The target was a nuclear transport factor 2 family protein from Mycobacteriales.

Target sequence: MSDSRDTPRQAIARAYIDSLLSHDSSAVKFASGARRVENGVTTGFSGPRLSKALNNAFYYRTILAIRNVEFSESGDTVHARFLIDAGVRGKRLVTVGVEENFLIPDGTIHFIRATLRLRSGRTRR

Starting minibinder sequence: MSPEQKKDERELLPLVEDALDEMRADGEETKKEKLAMGELLLRVHRNLPKAAKKVKDFMKEVMQ

Every structure and every effect on binding described here was computed rather than measured.

Trial 1 introduced V44D into the starting binder, and predicted affinity was lower. On the binder's second helix, V44 had rested against target V96, L116 and R117. Aspartate kept the backbone hydrogen bond to target N39 but lost that packing, probably because a charged carboxylate suited the largely nonpolar patch poorly. The starting sequence remained the working design.

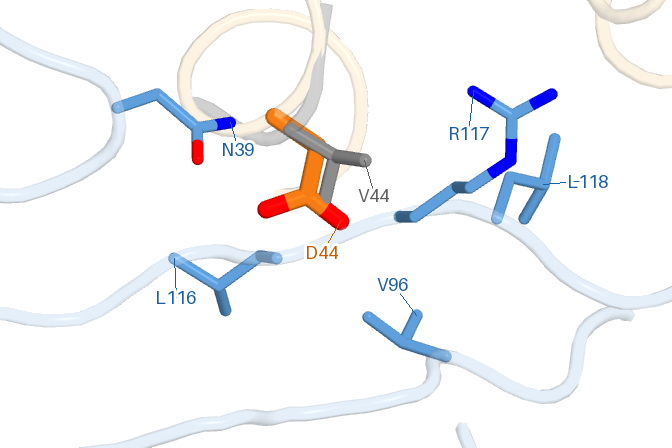
V44D near target N39, V96, L116 and R117, with the old side chain gray, the new one orange and target residues blue. Dashes in these pictures mark polar contacts in a single prediction; the description keeps to bonds found in a majority of the models.

Trial 2 combined M37Y and L41Y on the second helix, and the variant was predicted to bind far worse. Binder M37 had nestled among target T62, A86, G87 and L93, while binder L41 only grazed target V94. No reliable placement of the variant was obtained, so its contacts could not explain the result. The bulky rings may have crowded the interface, and neither was kept.

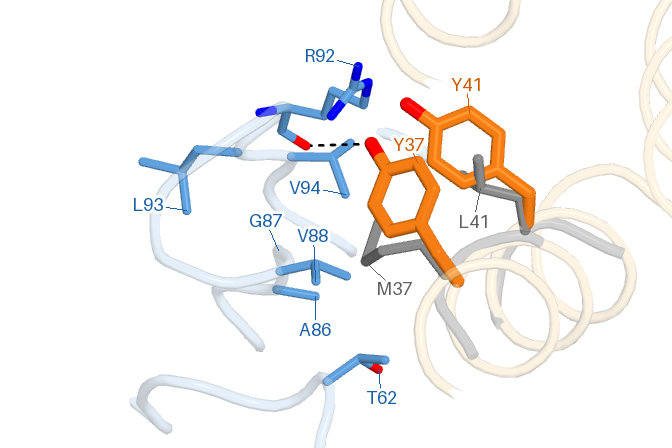
M37Y and L41Y with target T62, A86, G87, L93 and V94.

In trial 3, A36G gave much lower predicted affinity and was dropped. The alanine, on the binder's second helix, had lain against target F58, whereas the glycine variant could not be positioned with confidence. Glycine both removes the methyl group and tends to destabilize a helix, so either effect could have contributed.

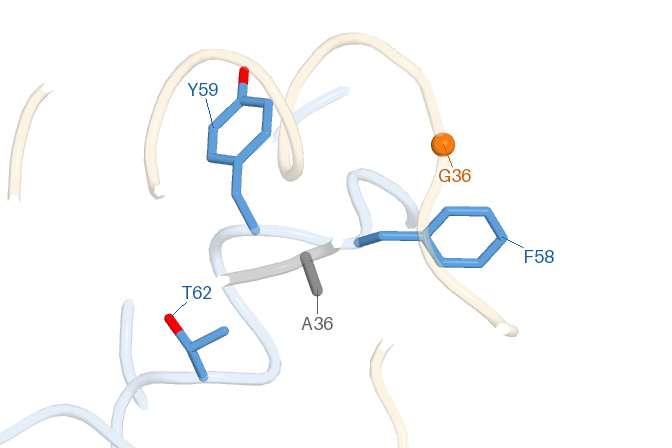
A36G, laid onto the earlier design's pose, beside target F58, Y59 and T62.

Trial 4, E11D on the binder's first helix, left predicted affinity about the same. Glutamate had formed a salt bridge with target R117, and the shorter aspartate made no lasting contact with the target. That suggested the bridge contributed little in this setting. The working design kept E11.

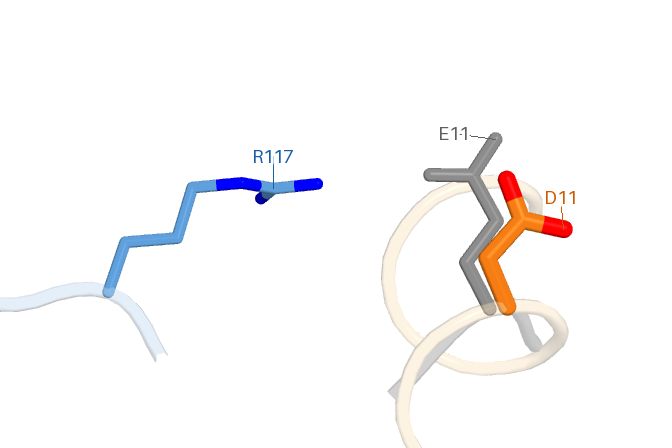
E11D with target R117.

With V16W and E33Q, the binder of trial 5 was predicted to bind worse. On the first helix, tryptophan packed against target L118, which valine had scarcely reached. On the second, glutamine stayed against target V88 but gave up glutamate's packing and salt bridge with target R89. Binder E29 also lost contact with target V88, and binder M37 with target L93. These losses may have outweighed the added packing, although neither substitution was tested alone. Both were discarded.

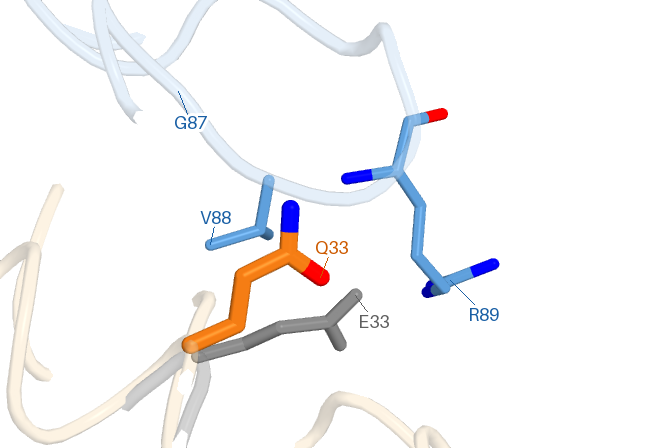
E33Q alongside target G87, V88 and R89.

Trial 6 placed E22Y on the first helix, and predicted affinity was higher. Glutamate had formed a salt bridge with target K91 and touched target L93; tyrosine packed against both and also reached target R122. Nearby, binder D18 gained a salt bridge with that arginine, binder L15 met target G121, and binder M23 met target V88. The broad ring probably suited the leucine and the long hydrocarbon stems of the basic residues. E22Y entered the working design.

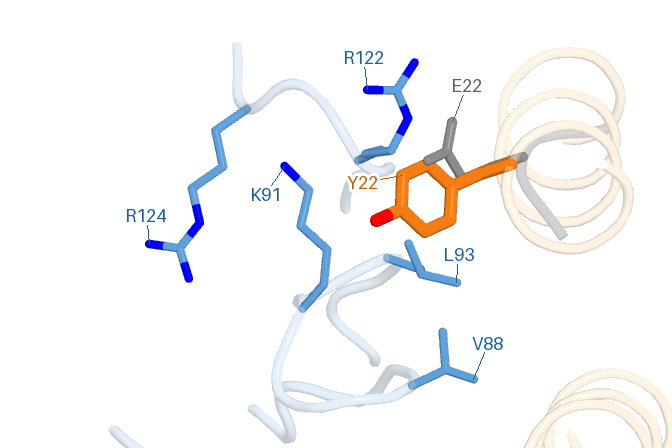
E22Y among target V88, K91, L93 and R122.

Trial 7 paired A36P with R43M, both on the second helix, and predicted affinity was far lower. Proline only brushed target F58 and T62, where alanine had sat against that phenylalanine. Binder R43, despite lying near the like charge of target R36, had made a salt bridge with target E38, packed against target T43 and Y59, and hydrogen-bonded to that tyrosine. Methionine retained only the tyrosine packing, and the binder shifted. Helix distortion by proline and the lost polar contacts were both plausible causes, and the pair was rejected.

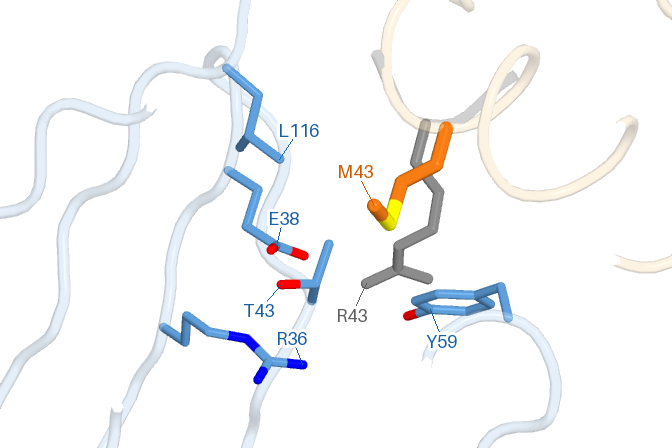
R43M with target R36, E38, T43 and Y59.

Y22K and V44S, tested in trial 8, yielded a binder predicted to bind much worse than the working design. Lysine lost the ring's contacts with target K91 and R122 and hardly reached target L93. Serine, like aspartate before it, preserved the backbone hydrogen bond to target N39 without valine's packing. Salt bridges from binder D26 and E33 to target K91 and R89, respectively, apparently could not offset thinner packing on both helices. Neither substitution was retained.

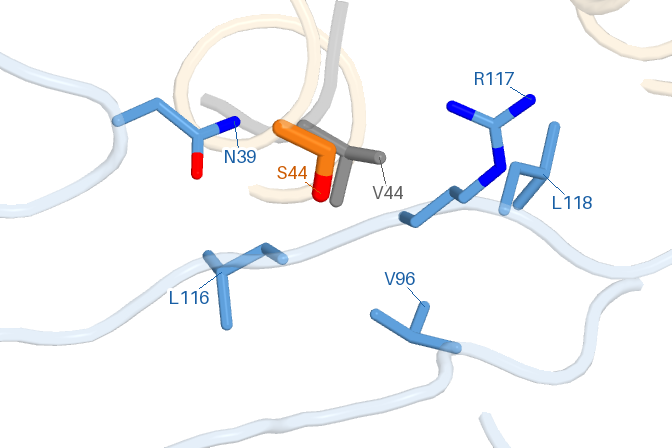
V44S beside target N39, V96, L116 and R117.

Trial 9 tested M37Y with E39I, and predicted affinity fell sharply. Binder M37 had been touching target T62, A86, G87, V88, L93 and V94, and tyrosine held on to only L93 and V94. Further along the second helix, isoleucine kept glutamate's contact with target Y59 and added target F58. A rigid ring may have been unable to follow the surface as flexible methionine did, but M37Y was never tested by itself. The working design was unchanged.

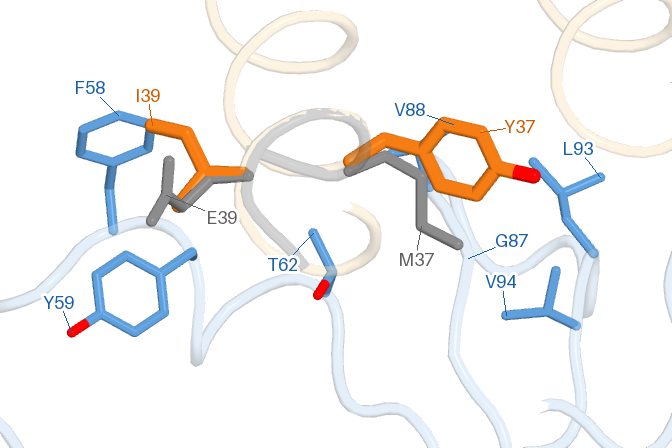
M37Y and E39I with target F58, Y59, T62, L93 and V94.

In trial 10, Y22K alone lowered predicted affinity. Lysine lay against target L93 but lost target K91 and R122, and the salt bridge from binder D18 to that arginine disappeared. A positive side chain was probably a poor match for these basic neighbours, and tyrosine stayed. The decline was smaller than in trial 8, implying that V44S had added a cost of its own there.

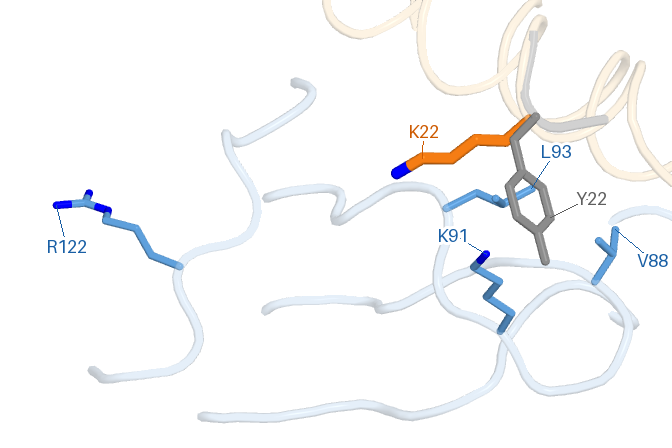
Y22K near target V88, K91, L93 and R122.

The M37Q variant of trial 11 was predicted to bind worse. Glutamine left methionine's site around target T62, A86 and L93 and touched target Y59 instead, as the binder moved on the target. The salt bridge between binder E11 and target R117 also broke. Because glutamine is close to methionine in size, the result suggested that nonpolar character mattered here. M37 was kept.

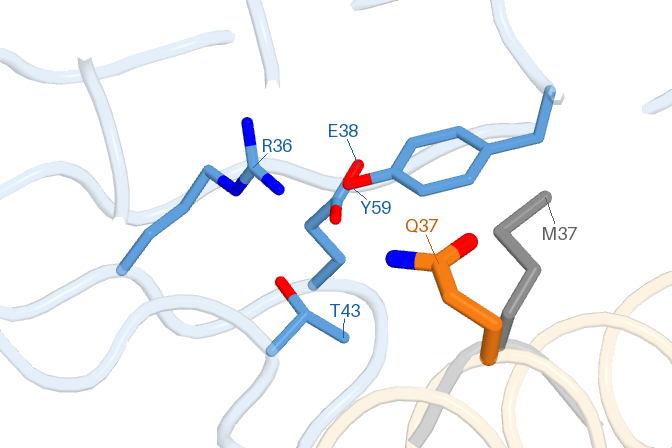
M37Q, with the old binder laid onto the new pose, and target R36, E38, T43 and Y59.

Trial 12 made L15Q on the first helix, and predicted affinity went down. Leucine had packed against target L118, S120 and G121; glutamine touched target L118, S120 and R122. Meanwhile, binder Y22 lost its contact with that arginine, and binder E11 its salt bridge with target R117. The polar amide may have covered target L118 less favorably and disturbed the neighbouring contacts. Leucine remained.

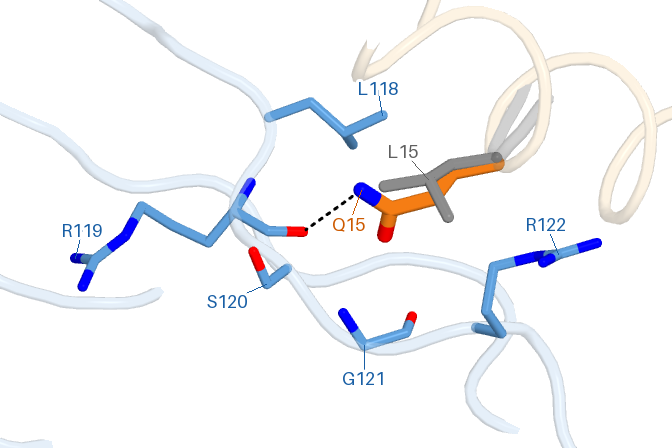
L15Q along target L118, S120, G121 and R122.

Trial 13 combined D8I and E29I, and the binder was predicted to bind better. Near the start of the first helix, I8 replaced aspartate's salt bridge to target R117 with packing against the same residue. In the loop between the binder's first two helices, I29 lay against target V88, whereas glutamate had lain against target R89. The gain came even though binder E11 lost its bridge to target R117 and binder M23 parted from target V88. Nonpolar contact may have been worth more than charge at one or both positions. The substitutions joined the working design together.

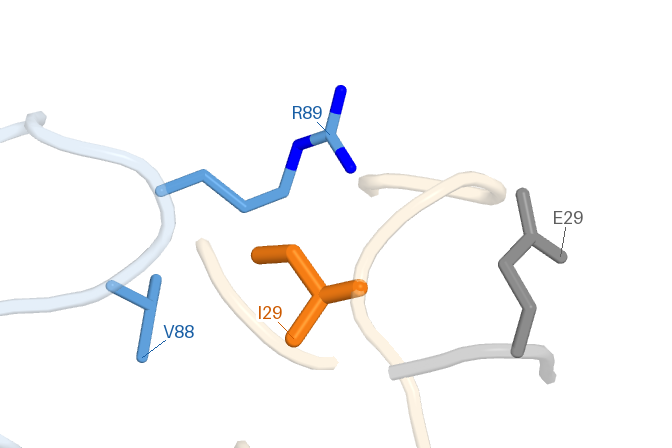
E29I, with the old binder laid onto the new pose, beside target V88 and R89.

With L12A and L40F in trial 14, predicted affinity was higher. On the first helix, alanine gave up most of leucine's contact with target L118. On the second, binder L40 had only skimmed target Y59, T62 and A86, while phenylalanine settled against target I84, A86 and V96. Binder A19 also met target L93, and binder E11 regained its bridge to target R117, though binder E28 lost one to target R89. Fuller coverage of the nonpolar strand residues was a plausible explanation, but the effects of the substitutions were not separated. Both were carried forward.

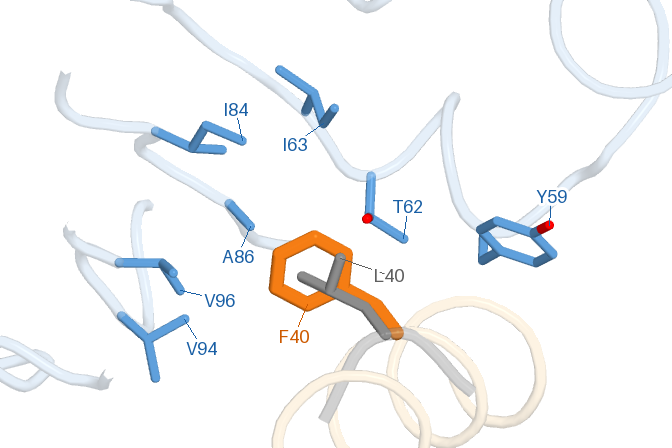
L40F among target Y59, T62, I84, A86 and V96.

E39F, in trial 15, made no appreciable difference to predicted affinity. Phenylalanine leaned on target Y59 just as glutamate had and acquired no new partner, so the extra nonpolar surface seemed to offer little. The working design retained E39.

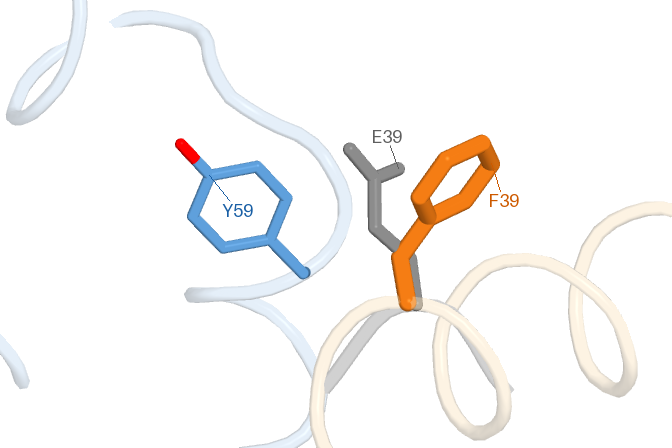
E39F next to target Y59.

Trial 16 altered adjacent first-helix residues with L15S and V16Y, and the variant was predicted to bind worse. Serine made only glancing contact with target L118 and S120, which leucine had covered. Tyrosine reached target L118 more fully than valine had, and binder A12 also packed there. As in trial 5, a large ring at binder position 16 added contact within a pair that fared worse overall. The loss of leucine could have been responsible, and neither substitution was adopted.

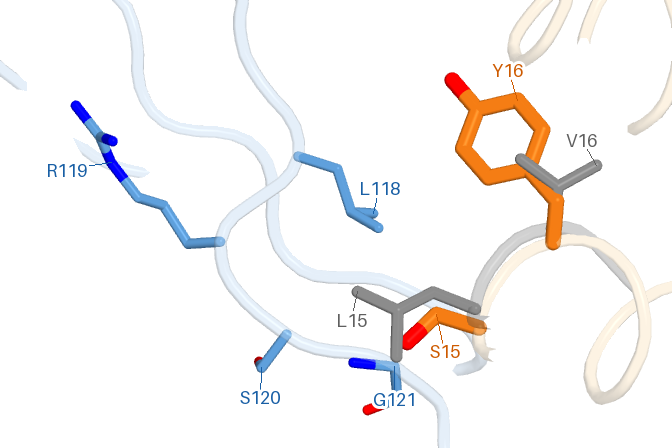
L15S and V16Y with target L118, R119, S120 and G121.

In trial 17, the loop substitutions E28S and N47Q left predicted affinity essentially level. Serine made a backbone hydrogen bond to target R89, which glutamate had hardly touched in the working design. Glutamine rested against target V41, in place of asparagine's faint contact with target N39. These loop contacts appeared to carry little weight, and the pair was not taken up.

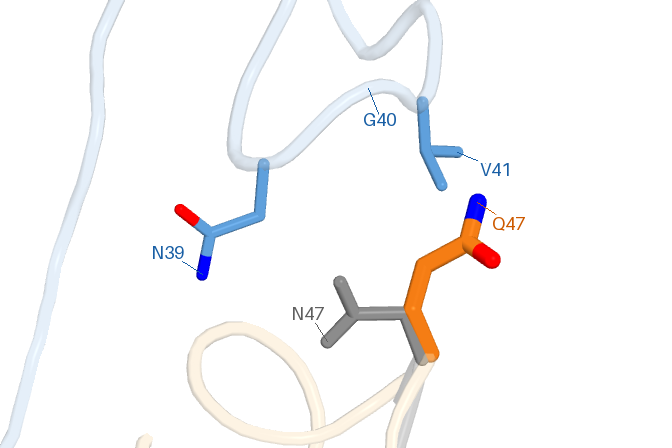
N47Q near target N39, G40 and V41.

Trial 18 put L15K and A19W on the first helix, and predicted affinity was much lower. Lysine kept leucine's packing against target L118 and S120 and added a hydrogen bond to the backbone of the former. Tryptophan extended alanine's contact with target L93 to target V94. However, binder Y22 lost target R122, and binder M23 lost target V88. The contacts did not readily explain so large a fall; a partly buried charge or crowding by tryptophan may have contributed. Both substitutions were set aside.

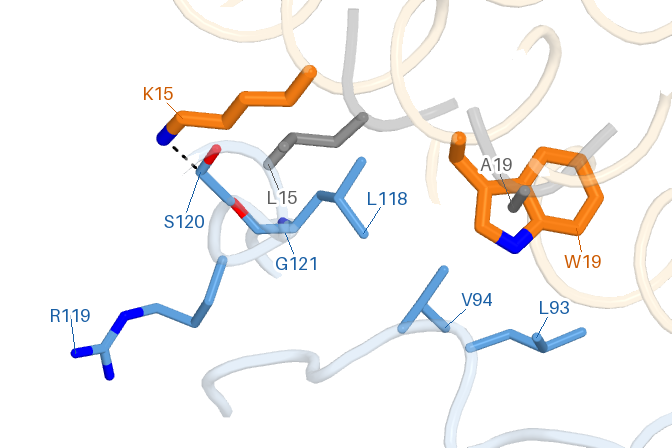
L15K and A19W with target L93, V94, L118 and S120.

The best design overall was that of trial 14, which carried D8I, L12A, E22Y, E29I and L40F and was predicted to bind far better than the start, with a confidently modelled interface.

Final sequence: MSPEQKKIEREALPLVEDALDYMRADGEITKKEKLAMGEFLLRVHRNLPKAAKKVKDFMKEVMQ

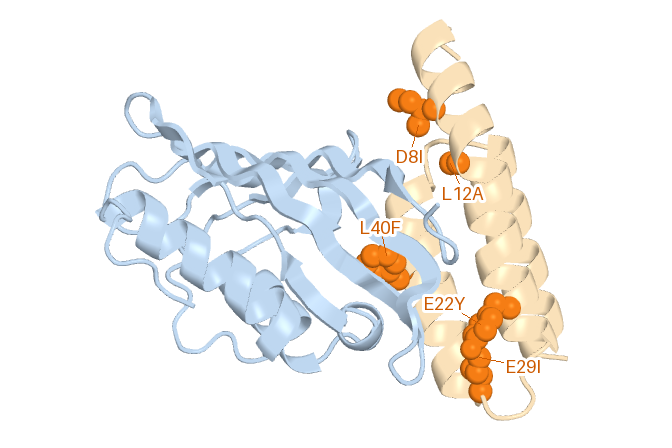
The whole final complex, with the target pale blue, the binder pale orange and side chains that differ from the start as orange spheres.

The predictions favored nonpolar side chains matched in size to each part of this target. On the binder's second helix, that meant alanine at 36 against target F58, flexible methionine at 37 against target T62 and A86 to V88, and valine at 44 against target L116. Phenylalanine at 40, favored together with alanine at 12, covered target I84, A86 and V96. Binder R43 supplied polar contacts to target E38 and Y59, although its contribution was never isolated. On the first helix, the predictions preferred leucine at 15 against target L118 and tyrosine at 22 among target K91, L93 and R122. Isoleucines at binder positions 8 and 29 were favored as a pair.

The predictions most clearly disfavored polar replacements at binder positions 15, 37 and 44, lysine at 22 and glycine at 36. Proline at 36, tyrosine at 37 or 41, and large rings at 16 or 19 accompanied lower predicted affinity, but were only ever tested in paired substitutions. Although the target presented several basic side chains, the predictions often favored designs that packed against them over designs that offered an opposite charge.